User: The target is MJ1128, an uncharacterized protein from Methanocaldococcus jannaschii, and the binder is a nanobody.

Target sequence: SQPLYSENPVIQYFKNPKPFTVENVNMPVTYYGTICGKYIGYQITPHNVNEEARKCFYKYFKLKDKNPKEAERYLKRGLFLTEYLISQADKETAEVDEKNITFIVWRYNFEFPLYNLSKGWRGALCQAGCLKTLYLAYEATGDERYLNYANLAINAFKVPVEKGGLLKIRIYKNKSYYWFPEYASENPPYVLNGFITATLWIGDFGNKTGNADALYLYKEGLKSIKTFLPMYDAGDWSYYDALGHRCNKHYEHLHRLQMLWLYNKTGDEIYLKYYKKWRE

Starting nanobody: EVQLLESGGGEVQPGGSLRLSCAASGFTFSSYAISWYRQAPGKQREWVSTINNGGSTNYAESVKGRFTISRDNAKNTLYLQMSSLRAEDTAVYYCAKDLSYDEMWEYLTSGTPHDYWGQGTLVTVKP

Predicted starting complex, target first:
């Protein structure tokens, strides 16, 4: 996820988080500092915007019957941030297996030197967060427009990275597996935590809406998590990506909780094995 | 508001037995995995046992065969039956509600800890 390159800059801000105003609007920002000698600085990203929007919707749902005035404040902010995300989405069409697929994607407006990414890169975790945000907006308002955008966002996971989407085919023992790369590129680093979350949020969307593509992508993602999981085992610790970077303490804790969640969801003993093996 | 209240701790001789209870409120108890943790003086909190919402159980190796976790969904109560107690079992025992995936994700990405724990109940096994 985002914090690897800057020793988790989001964590560095959590002691005293401060919202930043952009053109008289209080927008969430991330401080990236300097990455591989290149100053990136403060950035508004679709990832931090979708995170703030989701928090607003969760507070709205929690408060709407208890304190409607306060809940309305959160609803308005959540919807504002959702509309910002819609305004920033790129709508594209790609030919896949002789069919045209129309989809939307969110992009980062800066380079990411750690993984050799040019300005305009995209990622499956950010995409899945935007998908979740759109569904929450639909749930809060009943406005079908949000659901229509969410269906377009799902389509990005059907389009290969090489054609502008978020599907990477990963080969293992002469079999093809689906992967949704957090840092999409021709040769992605295959970051594990973001892939797991994207897979689970795609599945949640599919289960709640009946979207057949989301349900299929979810099943394929689960198969890939199980298949590639042993490659992330560093003994009593885990790797962050397929490039051999060990997790910091924050991401190791996240991996352990993801393993426990997957065990509780699926019953598959492989997840319990790694939950017990990876100590933090 | 989620509340978890442990009880049943006390002093016991080695080889003895105790039954801990955890009364839960403020959430749909039957929908969540619930766990026991323990913390001995000067040591990190460690996982003891989990029972999921379908009733499947798991145990830390150090307590396997001696401790039994159970739940009564009608009473919103979690139990830990401890037997063959040893001095190393001396600790404050905590029950904990598992998080939904979204809760877990938002907890970790926001940096705000929000695990739902009780205040604990002390178990002392005499030397």

What is the site like?

Expert: It is mostly helical, mixing aromatic and aliphatic side chains with polar and charged ones. Every structure and effect on binding described here is computed rather than measured. Residues are numbered sequentially along each chain, without an antibody numbering scheme.

User: With the start as the baseline, what does M104F in CDR3 do?

Expert: It is predicted to weaken binding. Neither the methionine nor the phenylalanine version has a reliable placement on the target, so contacts cannot explain why the rigid aromatic ring fares worse. The start remains the baseline.

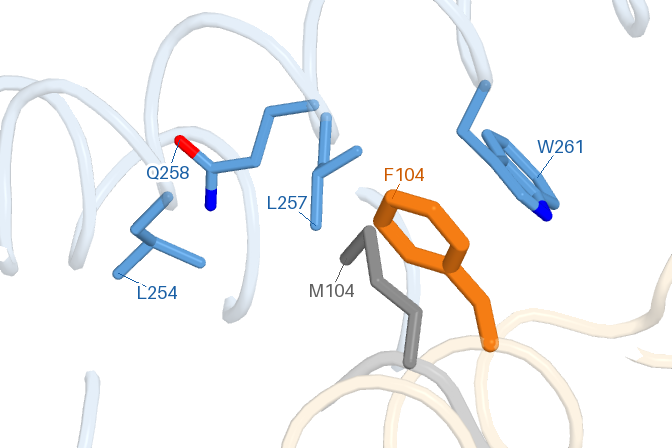
M104F is shown with the old side chain gray, the new one orange, and target L254, L257, Q258 and W261 blue. Here and below, any dashes link polar atoms that lie close in one sampled model; a bond that most other predictions lack is treated as absent in the text.

User: What about D102Q, in the same loop?

Expert: This mutation is predicted to destabilize the complex. It removes a negative charge and lengthens the side chain, but the binder's position is uncertain before and after, so no particular contact can be blamed. D102 stays.

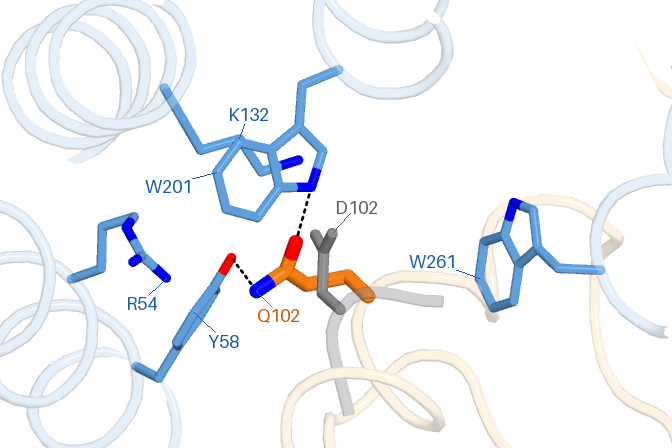
D102Q is shown with target R54, Y58, K132, W201 and W261.

User: And A33H in CDR1?

Expert: Predicted binding is essentially unchanged. The alanine version has no dependable pose for comparison, and the larger histidine only grazes target W261, N264 and K265. The mutation is not carried forward.

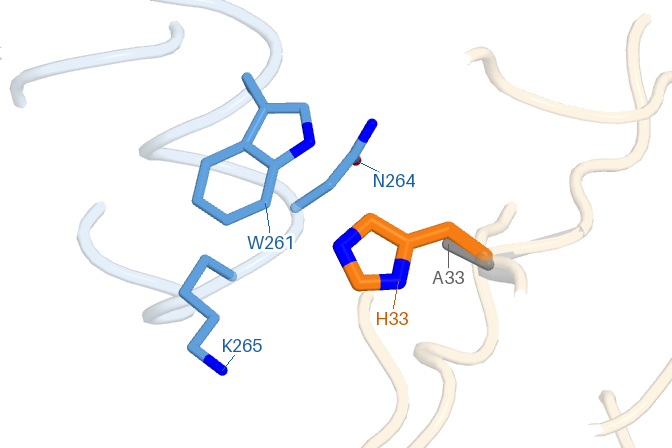
A33H appears with target W261, N264 and K265, with the old binder laid onto the new pose.

User: How does M104L in CDR3 fare?

Expert: It is predicted to strengthen binding greatly. Where the methionine design cannot be placed reliably, L104 rests against target L257 and W261. Methionine, phenylalanine and leucine are all hydrophobic, so shape probably makes the difference: compact, branched leucine may fit this patch better than a flexible chain or a broad ring. This design becomes the baseline.

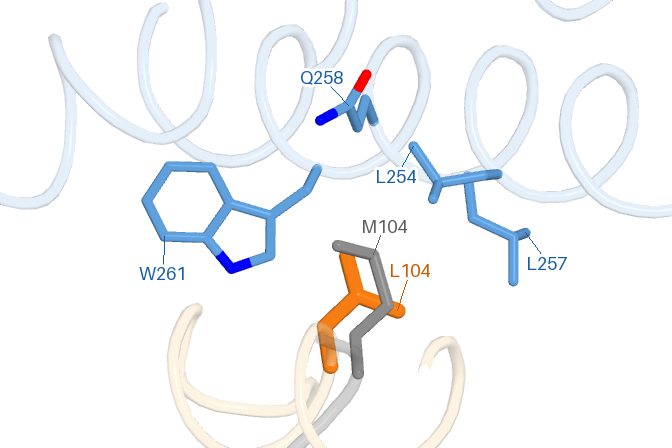
M104L is shown with target L254, L257, Q258 and W261.

User: What happens with N52H in CDR2?

Expert: The mutation is predicted to destabilize the complex severely. Binder N52 lies against target N264, whereas with histidine the binder has no well-defined position. The ring may be too bulky for that spot. The baseline keeps N52.

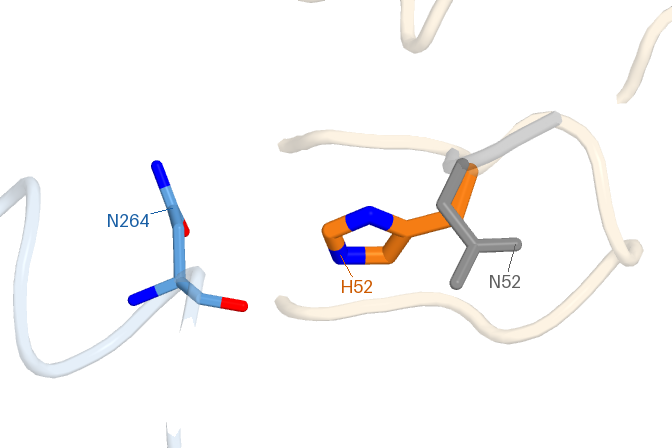
N52H appears with target N264, with the old binder superimposed on the new pose.

User: What does A33Q in CDR1 do?

Expert: It is predicted to weaken binding sharply. Binder A33 sits snugly against target N264, which glutamine only brushes. Binder N52 also loses its contact with target N264, and binder L104 its contact with target L257.

New framework contacts do not compensate: binder Q44 hydrogen-bonds to target R256, and binder E46 meets target R279 in a salt bridge. Alanine seems to suit this baseline's close fit, although histidine makes little difference in the poorly placed start. A33 stays.

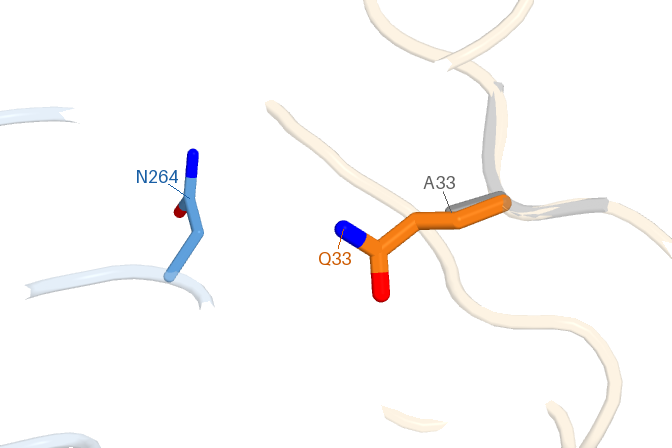
A33Q appears with target N264, with the old binder laid onto the new pose.

User: And N52T in CDR2?

Expert: Threonine here is predicted to stabilize the complex. It keeps asparagine's contact with target N264 and adds target Y263, while binder D98 also settles against N264. A small, branched side chain plausibly fits this helix surface better than either asparagine or histidine. The baseline now carries M104L and N52T.

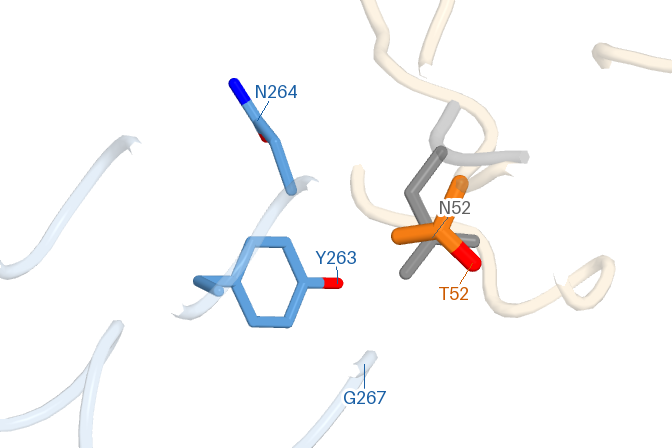
N52T is shown with target Y263, N264 and G267.

User: What is the effect of E106M in CDR3?

Expert: It is predicted to weaken binding substantially. Binder E106 leans on target Y58, and the methionine design has no trustworthy pose. A charged, water-friendly side chain may suit this position better, but that contact alone does not explain so large an effect. E106 is retained.

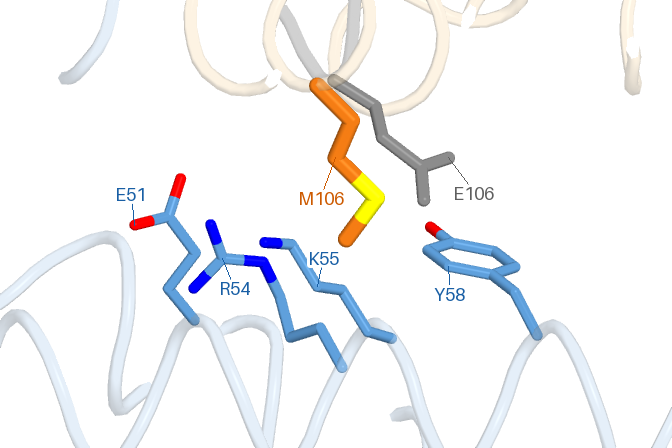
E106M is shown with target E51, R54, K55 and Y58.

User: How about D102R, also in CDR3?

Expert: Reversing the charge is predicted to destabilize the complex greatly. In the baseline, D102 forms a salt bridge with target K132, hydrogen-bonds to target Y58 and W201, and rests against Y58. Arginine holds no consistent target contact, and the binder adopts a different pose.

Although the negative charge of target D204 is close by, aspartate's partners apparently outweigh that repulsion. A need for a short acidic side chain would fit the D102Q result too. The baseline is unchanged.

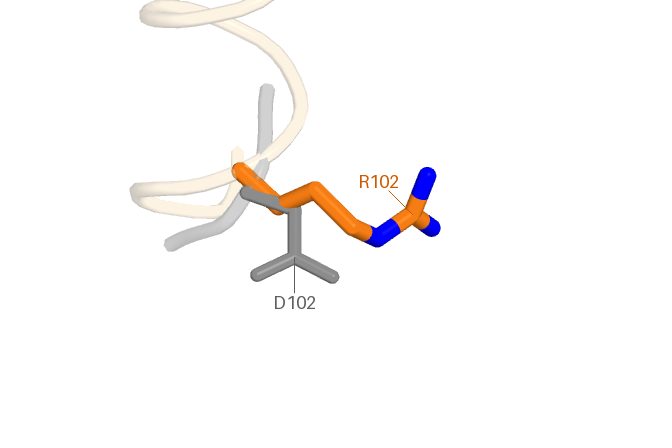
D102R is shown with the old binder laid onto the new pose and no target residue near enough to draw.

User: What does N58D in CDR2 do?

Expert: It is predicted to weaken binding markedly. Binder N58 contacts target Y263 and L272, while aspartate leaves the binder's placement uncertain. The two side chains are similar in size, so the likely cost is putting a charge against aromatic and aliphatic neighbours. N58 stays.

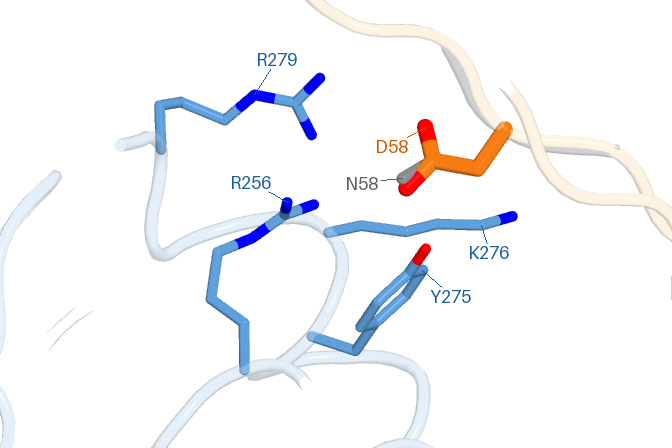
N58D appears with target R256, Y275, K276 and R279, with the old binder overlaid on the new pose.

User: And S56E, in the same loop?

Expert: This design is predicted to destabilize the complex strongly. Binder S56 only skims target G267, a loop residue, and the glutamate design cannot be positioned reliably. So light a contact explains little, though a longer, charged side chain may be hard to accommodate. The baseline keeps serine.

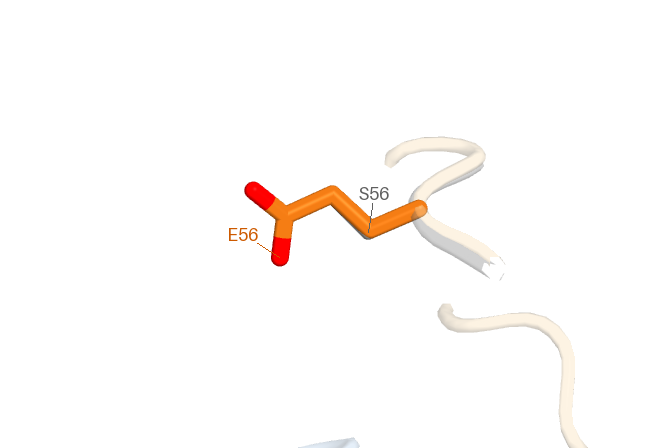
S56E is shown with the old binder superimposed on the new pose and no target residue close enough to draw.

User: What about N53Q in CDR2?

Expert: It is predicted to strengthen binding. Binder N53 hardly reaches target N264 and K265. Q53 lies against K265 and hydrogen-bonds to it, while its backbone forms a hydrogen bond with the backbone of N264. The extra methylene probably supplies useful reach, and the gains appear to outweigh binder N58 losing its contact with target L272. N53Q joins the baseline.

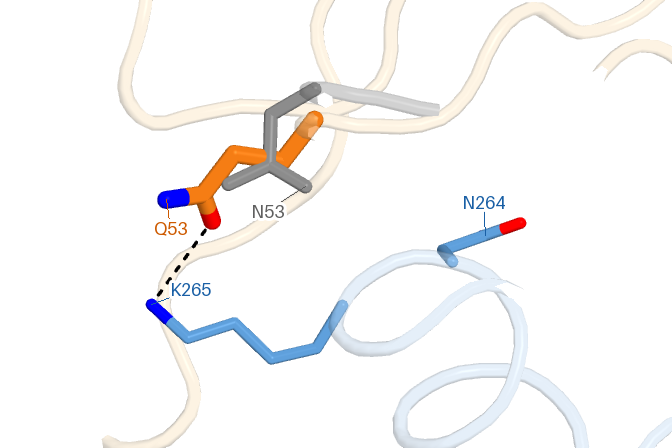
N53Q is shown with target N264 and K265.

User: How does W105F in CDR3 compare?

Expert: The swap is predicted to weaken binding greatly. Binder W105 spans target L125, T197, W201 and L254, whereas phenylalanine gives no dependable pose. Its smaller ring presumably cannot cover the same broad, largely hydrophobic surface. W105 is kept.

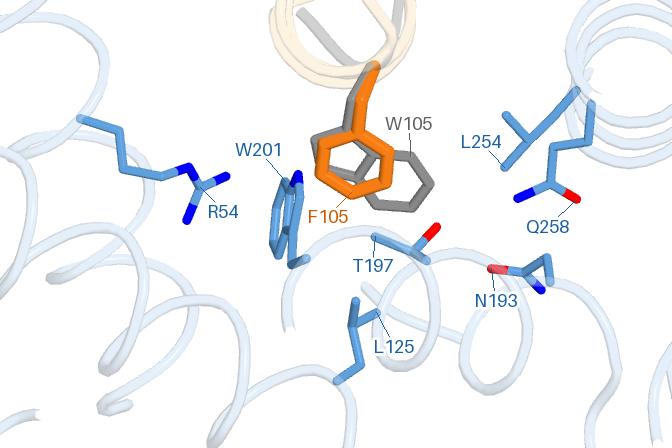
W105F is shown with target residues including L125, T197, W201 and L254.

User: And Y101H, in that loop?

Expert: Histidine there is predicted to destabilize the complex severely. Binder Y101 hydrogen-bonds to target T197 and Q258 and nestles among T197, L200, W201 and W261. With histidine, the binder's position becomes uncertain. The shorter, more polar ring probably cannot provide both the packing and the reach of tyrosine's hydroxyl. Y101 stays.

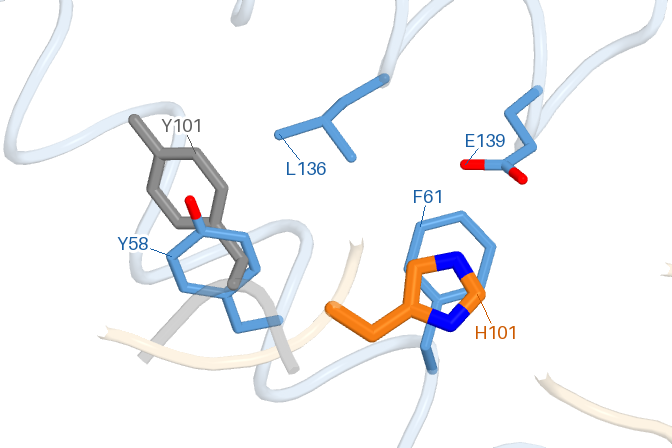
Y101H appears with target Y58, F61, L136 and E139, with the old binder laid onto the new pose.

User: Which design is best overall?

Expert: The one combining N52T, N53Q and M104L. Together these mutations are predicted to strengthen binding greatly over the start, and the interface is modelled with confidence.

Final nanobody: EVQLLESGGGEVQPGGSLRLSCAASGFTFSSYAISWYRQAPGKQREWVSTITQGGSTNYAESVKGRFTISRDNAKNTLYLQMSSLRAEDTAVYYCAKDLSYDELWEYLTSGTPHDYWGQGTLVTVKP

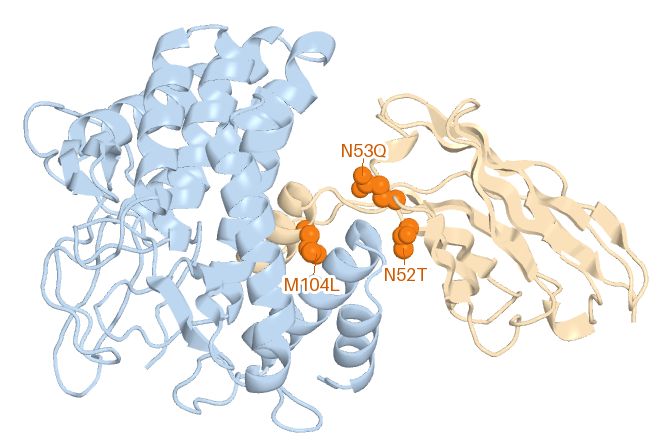
The whole final complex is shown with the target pale blue, the binder pale orange, and side chains that differ from the start as orange spheres.

User: What does this target want from a binder?

Expert: The predictions favor a hydrophobic CDR3 core with polar anchors: leucine at 104 against target L257 and W261, a broad tryptophan at 105, a hydrogen-bonding tyrosine at 101, and aspartate at 102 paired with target K132. Binder Y107 and L108 extend the packing, and binder D98, the L99 backbone and T109 hydrogen-bond to target N264, W261 and E51 respectively, though no mutation tests these positions.

Around target Y263 to K265, they favor a binder with small A33, compact T52, and neutral amides at Q53 and N58. They argue against shrinking the binder's aromatics at 101 and 105, replacing its aspartate at 102, or adding negative charge at 56 or 58, and against glutamine at 33, histidine at 52, methionine or phenylalanine at 104, and methionine at 106.